The target is an ESAT-6-like protein from Streptococcus, with this sequence: MAEISLSPEQLTSQAAVYSNARDQIEAAIQTVNTANGEMQAHWKGSAFQSYLEQYQQLHGDVVKFQELLSSINQQLVSYANTVSERDTADANSFGFKG

We start from this antibody Fv, each chain numbered sequentially: VH: QVQLQESGPGLVKPSETLSLTCTVSGFSVTLSHVHWVRQAPGKGLEWLGVIYGNGNTHYNTPFTSRLTISVDTSKNQFSLKLSSVTAADTAVYYCARQDFGAFDHWGQGTLVTVSS VL: EIVLTQSPDFQSVTPKEKVTITCRASQSIWGYLHWYQQKPDQSPKLLIKHASELESGIPSRFSGSGSGTDFTLTINSLEAEDAATYYCQQNYAYPWTFGQGTKLEIK

This is the structural model for those sequences.
């Protein structure tokens, strides 16, 4: 079983990449939904309605991707905490009251 | 365990700035977005706005000129400032965490009264 | 702005009966509709998310349905503790909005 050679700080920094990406995707989704609402108020054509249906079908997959990004972030943070706790426990195991 | 706690002065004079803090724990402020919602006595819920972990904000239309929401990720704190308050701004103010558009955790709320 | 209109505004109901509360959106919001319960002097509590998903820890007598513009919260076999005000909320587009609320009283 291979050990990850990254420090807890490096793992936490890597985790932030995924949370930032999730945030950026969420912001884009809300921007598109707002724009679609504005267009729907002024445009009633069947082509626009077809676009909205296609967007809804794809949106479910985007949510799943955001959930994956959150899970990766949480796993990396959890592993960083485990590595930090292990290092503390190892130090206490070898440390003698002195 | 997820917790949100609002704090700030309960009394604000008209024309001054209402300033509140929401302190959070048990979740990542960069993965979860915190919103502010208020409720005037005996009235319904009113969404005020949101801040994302990257600092981007969205405010409800009536508040765009008076509202500032900010985050200090190192302190796990969100702030709300509402300038030029009147009696109409008297309400219980909540901070709430969103999870995919739903507010799954709320603070206890803090009553702010605007009165001289 | 998307207006959510709840019906009824108020209902006095008998325990054990079925209660239906509706929320109508001024435009399609797909399934981006959530339901909350608020008891006096308490914060709102999430009941139903995404129109029909029961939140963890919420009794199964609560259910939600609908999509597009017409949504329903149903309480099967009402209990005394369900006396509260119920709100719908949309997250389809900014600004996010709540319905005006439906107050349920027992008897």
């Amino acid at each position: 079983m291979a050990e990850i050679s990254l420090s807890p700080e490096q793992l936490t920094s890597q985790a932030a990449v995924y949370s930032n990406a999730r945030d950026q995707i969420e912001a884009a989704i809300q921007t598109v939904n707002t724009a679609n609402g504005e267009m729907q108020a002024h445009w009633k054509g069947s082509a626009f309605q077809s676009y909205l249906e296609q967007y809804q079908q794809l949106h479910g997959d985007v949510v799943k991707f955001q959930e994956l990004l959150s899970s990766i972030n949480q796993q990396l943070v959890s592993y960083a905490n485990t590595v930090s706790e292990r290092d503390t426990a190892d130090a206490n195991s070898f440390g003698f009251k002195g | 365990q997820v917790q949100l706690q609002e704090s700030g002065p309960g009394l604000v004079k008209p024309s001054e700035t209402l300033s509140l803090t929401c302190t959070v724990s048990g979740f990542s402020v960069t993965l979860s977005h915190v919103h502010w919602v208020r409720q005037a006595p005996g009235k319904g819920l009113e969404w005020l706005g949101v801040i994302y972990g990257n600092g981007n904000t969205h405010y409800n239309t009536p508040f765009t000129s008076r509202l500032t929401i900010s985050v200090d990720t190192s302190k796990n704190q969100f702030s709300l400032k509402l300038s030029s308050v009147t009696a109409a701004d008297t309400a219980v103010y909540y901070c709430a965490r969103q999870d995919f558009g739903a507010f799954d955790h709320w603070g206890q709320g803090t009553l702010v009264t605007v009165s001289s | 702005e998307i207006v959510l209109t709840q019906s009824p505004d108020f209902q006095s109901v008998t325990p054990k009966e079925k209660v239906t509360i509706t929320c109508r959106a001024s435009q399609s919001i797909w399934g981006y509709l959530h339901w909350y319960q608020q008891k006096p002097d308490q914060s709102p509590k999430l009941l139903i998310k995404h129109a029909s998903e029961l939140e963890s820890g919420i009794p199964s007598r609560f259910s939600g349905s609908g999509s597009g513009t017409d949504f329903t919260l149903t309480i099967n076999s009402l209990e005394a503790e369900d006396a509260a005000t119920y709100y719908c909320q949309q997250n389809y587009a900014y600004p996010w909005t709540f319905g005006q609320g439906t107050k349920l009283e027992i008897k």

Every structure and every change in binding here comes from a model's assessment of the predicted interface, not from measurement.

## Mutant 1: CDR-H2

We begin with H:Y52N + H:G53S, a pair expected to help a great deal. H: and L: mark the binder's heavy and light chains, and target residues carry no prefix.

H:Tyr52 rests against Ala27, which the smaller asparagine only grazes. Next door, H:Gly53 hardly reaches Asp23, whereas serine hydrogen-bonds to Asn20 and Gln24. H:His33 also gains a bond to Asn20, and H:Phe100 settles against Glu26. A small hydroxyl plausibly suits those target amides, though we can't divide the credit between the edits. Both go into the baseline, our best design so far.

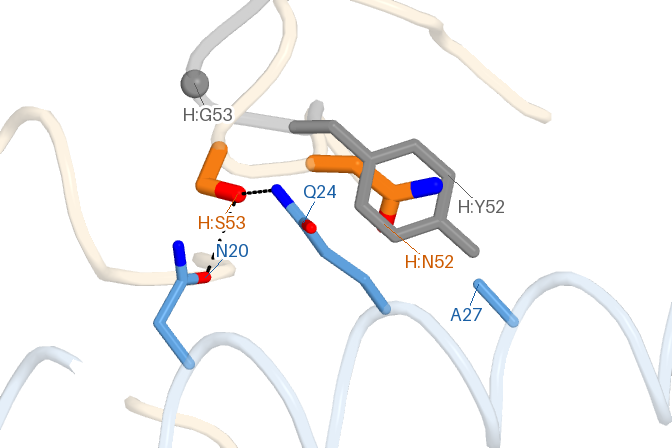
H:Y52N + H:G53S near Asn20, Gln24 and Ala27, with the old binder laid onto the new pose, old side chains gray, new ones orange and target residues blue. Here and below, any dashes link polar atoms that lie close in one sampled model; the text counts only contacts that most of the models share.

## Mutant 2: CDR-H1

With H:S32V, predicted binding stays about level. Serine and valine alike only brush Asn20, so the hydroxyl probably does little at the interface. Nearby, H:His33 trades its hydrogen bond to Asn20 for one to the backbone of Asp23. We keep the serine.

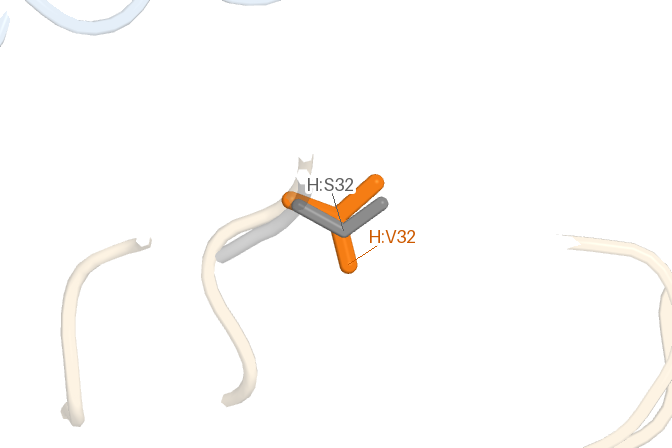
H:S32V, with no target residue close enough to draw.

## Mutant 3: CDR-H3 and CDR-L3

Next comes H:D99T + L:Y94F, which is expected to hurt badly. In the baseline, H:Asp99 forms a salt bridge with Arg22 while lying near the like-charged Asp23. L:Tyr94 leans on Gln30, hydrogen-bonds to it, and bonds to Thr34 through its backbone.

The edits remove a charge and a hydroxyl, but the mutant can't be placed reliably on the target, so we have no new contacts to say what matters. Neither edit stays.

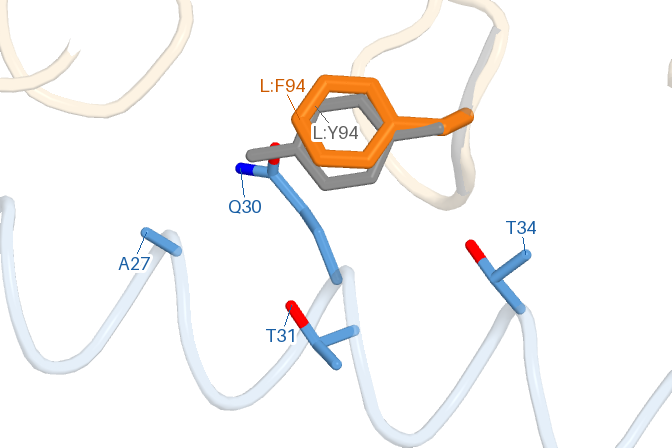
L:Y94F beside Ala27, Gln30, Thr31 and Thr34, with the mutant laid onto the baseline's pose.

## Mutant 4: CDR-L3

The edit L:W96F is expected to help. L:Trp96 both presses against Gln30 and hydrogen-bonds to it, and phenylalanine keeps only the packing. Notice that we give up a hydrogen bond and still come out ahead. Perhaps the smaller ring fits more comfortably, but the contacts alone don't explain the gain. L:Phe96 joins the baseline.

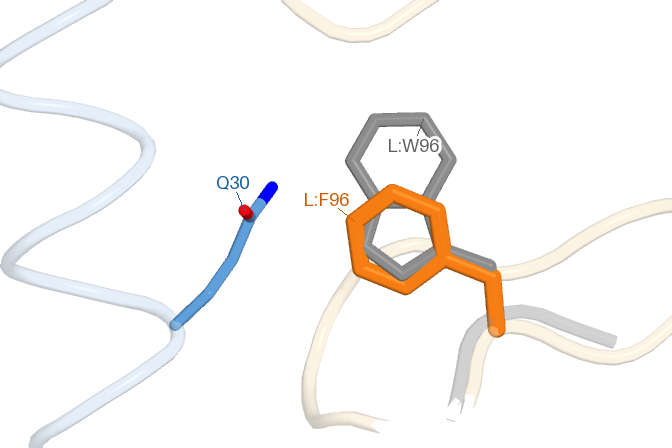
L:W96F next to the target's Gln30.

## Mutant 5: CDR-H1 and CDR-L3

Together, H:S32G + L:A93R are expected to hurt. Glycine loses the faint contact that H:Ser32 has with Asn20. On the light chain, arginine lies against Asn33 and Thr34, just as L:Ala93 does. That brings a long, charged side chain to a neutral patch without gaining a salt bridge. It could be the cost, as could a looser heavy-chain loop, and this pair can't tell us which. The baseline stands.

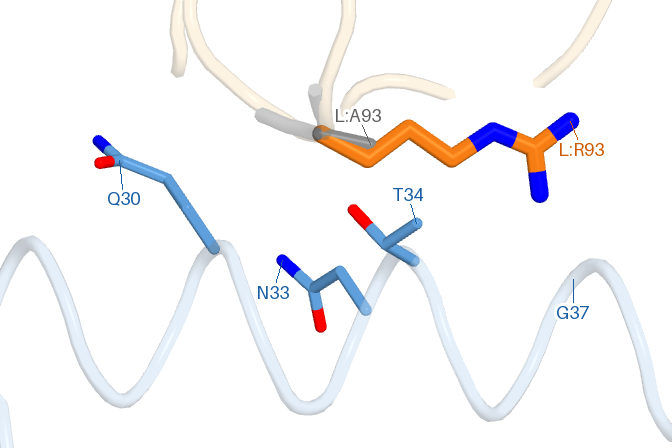
L:A93R among Gln30, Asn33, Thr34 and Gly37.

## Mutant 6: CDR-H2

Now take H:S53F, which is expected to hurt binding. The hydrogen bond from H:Ser53 to Asn20 disappears, and the new ring lies against Gln24. Elsewhere, H:Leu31 loses touch with Ala16, while the H:Gly101 backbone bonds to Asp23 and L:His50 bonds to Glu26. Those gains apparently don't compensate, which suggests that this spot prefers a small polar group to a bulky nonpolar one. Serine remains.

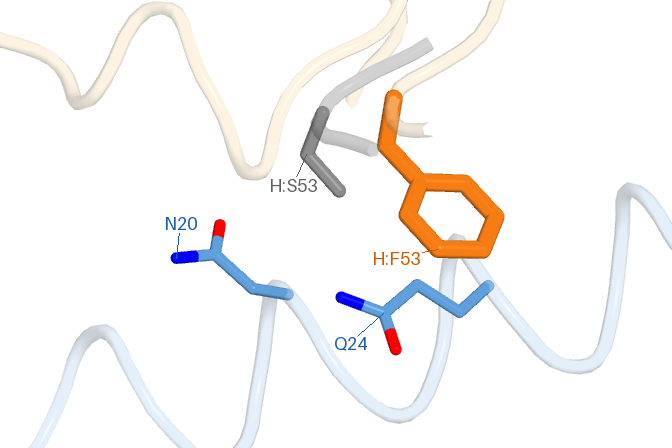
H:S53F alongside Asn20 and Gln24.

## Mutant 7: CDR-H3

For H:D99S, we expect little change. Serine gives up the salt bridge to Arg22 and only skims Asp23, but it also removes a negative charge from beside that aspartate. Lost attraction and relieved repulsion may roughly cancel. Meanwhile, H:Phe100 moves from Arg22, Glu26 and Gln66 to Ser19, Ser70 and Asn73. We carry on with H:Asp99.

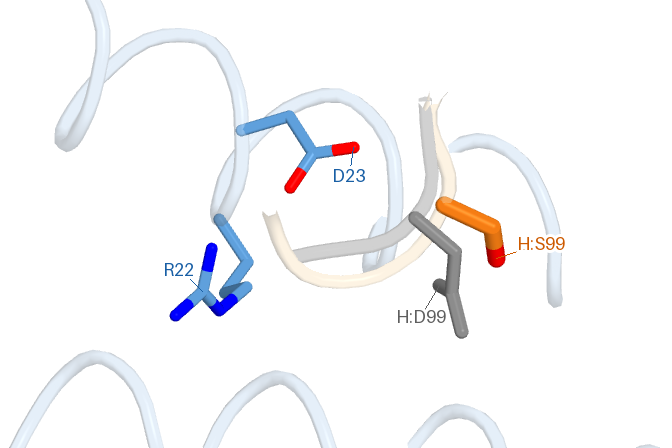
H:D99S with the target's Arg22 and Asp23.

## Mutant 8: CDR-H1

Exchanging rings with H:H33F is expected to help. H:His33 hydrogen-bonds to Asn20 and sits against Asp23 and Gln24. Phenylalanine drops the bond, keeps the packing and extends it to Ala27, a turn further along the helix.

Even polar residues have carbon-rich stretches that a ring can cover, and together with alanine's methyl group they seem to reward broader packing over the hydrogen bond. We take H:Phe33 into the baseline.

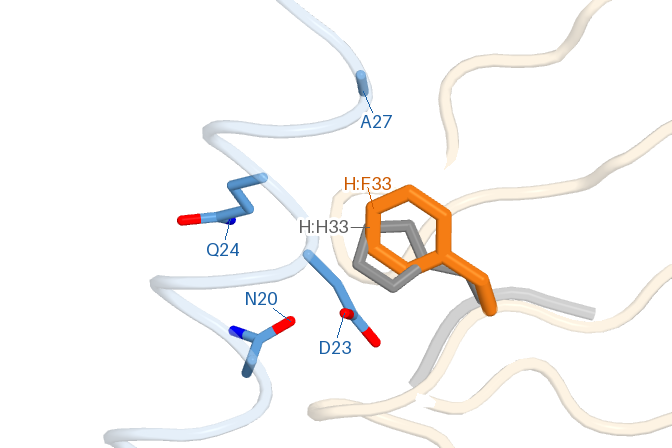
H:H33F beside Asn20, Asp23, Gln24 and Ala27.

## Mutant 9: CDR-L3

On the light chain, L:N91G is expected to hurt severely. L:Asn91 hydrogen-bonds to Glu26 with its side chain and to Gln30 with its backbone, tying the loop to successive helical turns. Glycine removes the amide and makes the backbone more flexible, so it may undermine both ties. That is an inference, since the mutant yields no trustworthy bound structure. The asparagine stays.

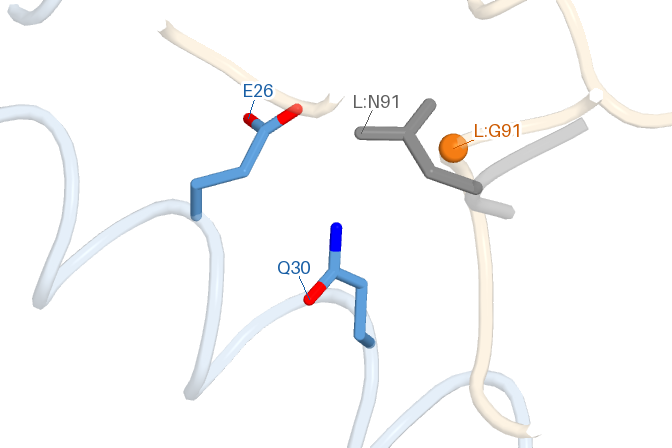
L:N91G near Glu26 and Gln30, with the mutant superimposed on the baseline's pose.

## Mutant 10: CDR-H1

H:L31N is expected neither to help nor to hurt. Like leucine, asparagine nestles against Ala16 and Asn20, and it adds a hydrogen bond to Asn20. An amide has to give up bonds to water to make such a contact, which may be why we see no net benefit. The baseline keeps H:Leu31.

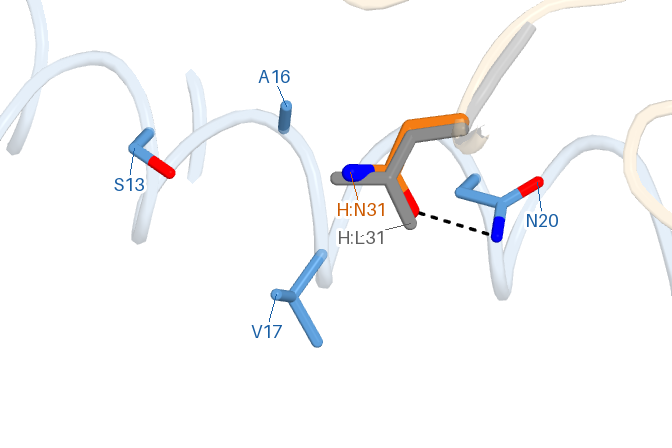
H:L31N with Ser13, Ala16, Val17 and Asn20.

## Mutant 11: CDR-H3 and CDR-L3

Combining H:D99Q + L:Y94F leaves expected binding about where it is. Glutamine loses the Arg22 salt bridge and touches Ser19. L:Phe94 loses the hydrogen bond to Gln30, but preserves the packing there and the backbone bond to Thr34. H:Gln98 now contacts and hydrogen-bonds to Asp23, while H:Phe100 leaves Arg22, Glu26 and Gln66 for Ser19.

So L:Y94F can be tolerated. That points toward threonine, or its pairing with L:Y94F, as the trouble in mutant 3, although the baseline has changed since then. We adopt neither edit.

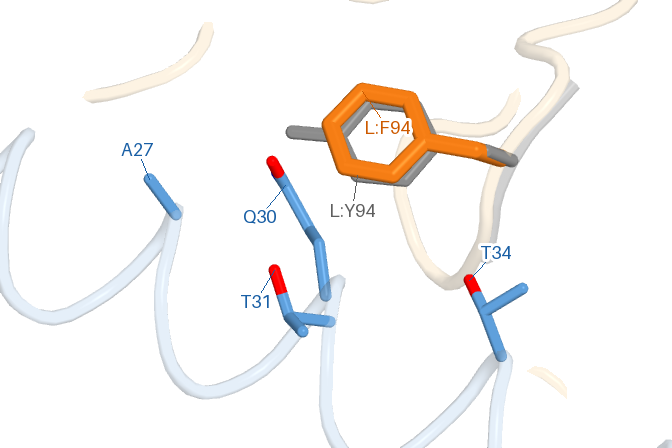
L:Y94F near Ala27, Gln30, Thr31 and Thr34.

## Mutant 12: CDR-H1

We expect no real difference from H:L31S. The shorter serine still meets Asn20 but no longer reaches Ala16. With leucine, asparagine and serine all faring alike, the Ala16 contact looks dispensable and the position permissive. We leave leucine in place.

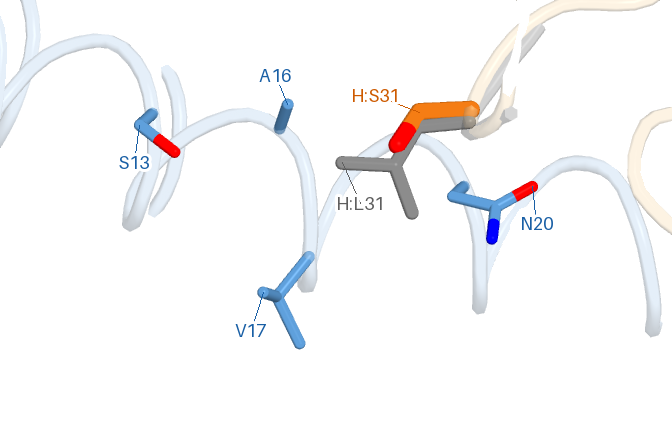
H:L31S alongside Ser13, Ala16, Val17 and Asn20.

## Mutant 13: CDR-H3

The prediction for H:F100H is roughly neutral. H:Phe100 lies against Arg22, Glu26 and Gln66, and its backbone bonds to Asp23. Histidine retains Arg22 and the backbone bond, and exchanges the other contacts for packing and a hydrogen bond at Ser70.

Around it, H:Gln98 and the H:Gly101 backbone engage Asp23, H:Asp99 loses its salt bridge, and L:Trp30 swaps Gln56 for Asn33. The gains and losses appear to balance, and the baseline is unchanged.

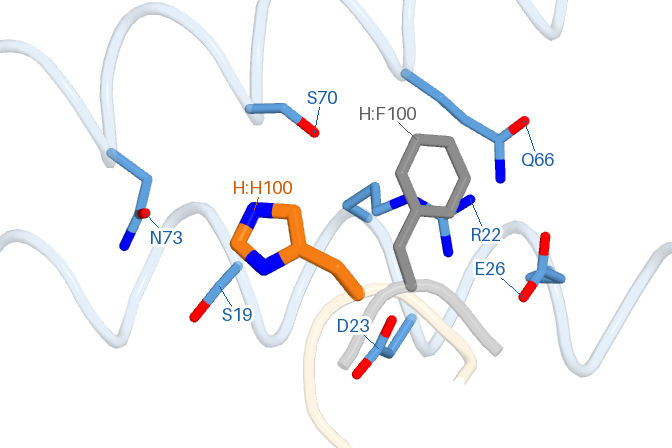
H:F100H among target residues including Arg22, Asp23, Glu26, Gln66 and Ser70.

## Mutant 14: CDR-H1 and CDR-L3

Here we have H:L31N + L:F96W, and the pair is expected to hurt. Both positions keep their packing, while H:Asn31 adds a hydrogen bond to Asn20 and L:Trp96 restores one to Gln30. Because H:L31N alone is neutral on this same baseline, tryptophan is the likely cause, in agreement with mutant 4. Extra hydrogen bonds need not improve a predicted interface. We set both edits aside.

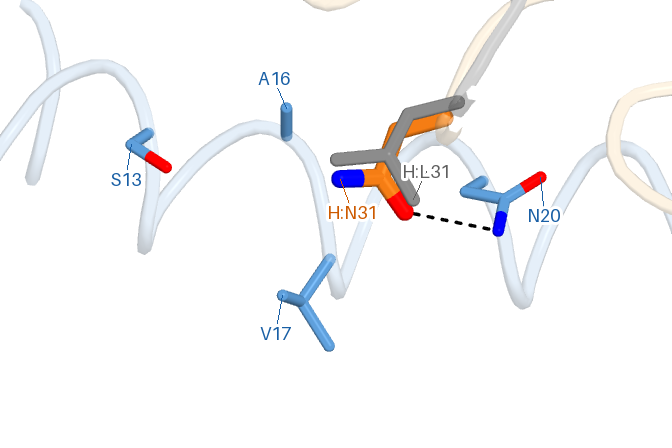
H:L31N next to Ser13, Ala16, Val17 and Asn20.

## Mutant 15: CDR-L3

Putting in methionine with L:Y94M is expected to hurt. The backbone bond to Thr34 survives, but tyrosine's packing and hydrogen bond at Gln30 both go. New contacts from H:Gln98 and H:Gly101 to Asp23 don't make up the difference. Since phenylalanine keeps that packing and is tolerated in mutant 11, the ring probably matters more than the hydroxyl. We stay with tyrosine.

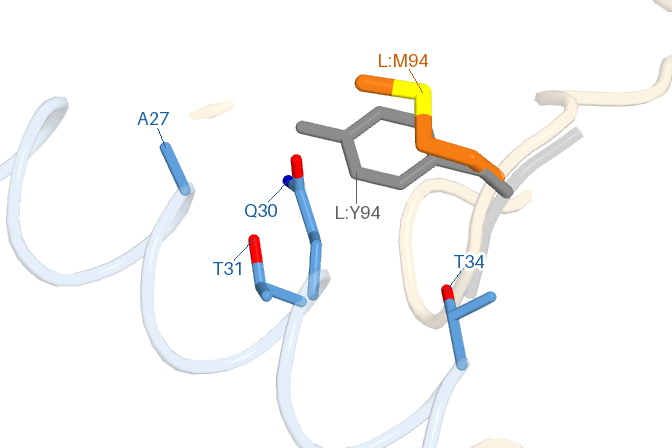
L:Y94M with Ala27, Gln30, Thr31 and Thr34.

## Mutant 16: CDR-H1

By itself, H:S32G is expected to have little effect. Glycine, like serine, makes only glancing contact with Asn20. This makes L:A93R the likelier source of the loss in mutant 5, with the caution that the neighboring H:His33 has since become phenylalanine. We retain H:Ser32.

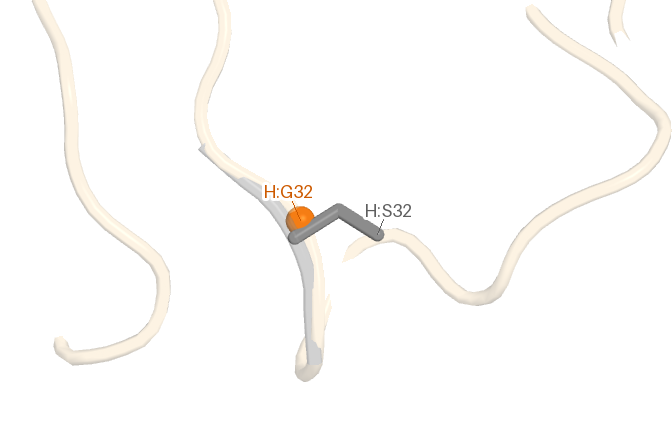
H:S32G, with no target residue near enough to show.

## What this target wants

The best design overall is mutant 8, which carries H:H33F + H:Y52N + H:G53S + L:W96F and is predicted to bind far better than the start. Its sequence is: VH: QVQLQESGPGLVKPSETLSLTCTVSGFSVTLSFVHWVRQAPGKGLEWLGVINSNGNTHYNTPFTSRLTISVDTSKNQFSLKLSSVTAADTAVYYCARQDFGAFDHWGQGTLVTVSS VL: EIVLTQSPDFQSVTPKEKVTITCRASQSIWGYLHWYQQKPDQSPKLLIKHASELESGIPSRFSGSGSGTDFTLTINSLEAEDAATYYCQQNYAYPFTFGQGTKLEIK

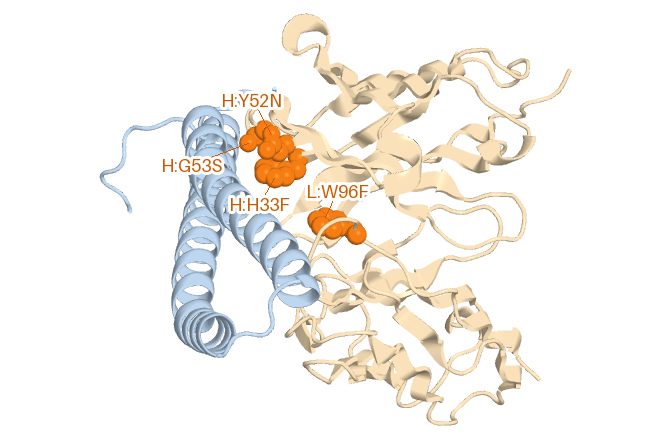
The whole final complex, with the target pale blue, the binder pale orange and the side chains that differ from the start as orange spheres.

The predictions favor a binder that follows the target's helical face from Ala16 to Thr34, mixing aromatic packing with well-placed polar groups. On the heavy chain, that means phenylalanine at H:33 covering Asp23, Gln24 and Ala27, and a small hydrogen-bonding serine at H:53 facing Asn20 and Gln24. H:Asn52 accompanies that serine but is never tested alone.

On the light chain, they favor the amide of L:Asn91 at Glu26, with an aromatic ring at L:94 and phenylalanine at L:96 against Gln30. L:Tyr92 and L:Ala93 continue along the helix, and L:Trp30 and L:Tyr32 reach the patch around His59, though of these only the alanine is ever varied.

There is latitude at H:31 and H:32, and histidine can stand in for H:Phe100. The salt bridge from H:Asp99 also looks optional, perhaps because Asp23 sits beside Arg22.

The predictions argue against glycine at L:91, methionine at L:94, tryptophan at L:96 and a bulky ring at H:53, and less certainly against arginine at L:93 and threonine at H:99. Above all, they favor judging each hydrogen bond in its setting: at H:33 and L:96, the preferred side chain is a plain ring that makes none.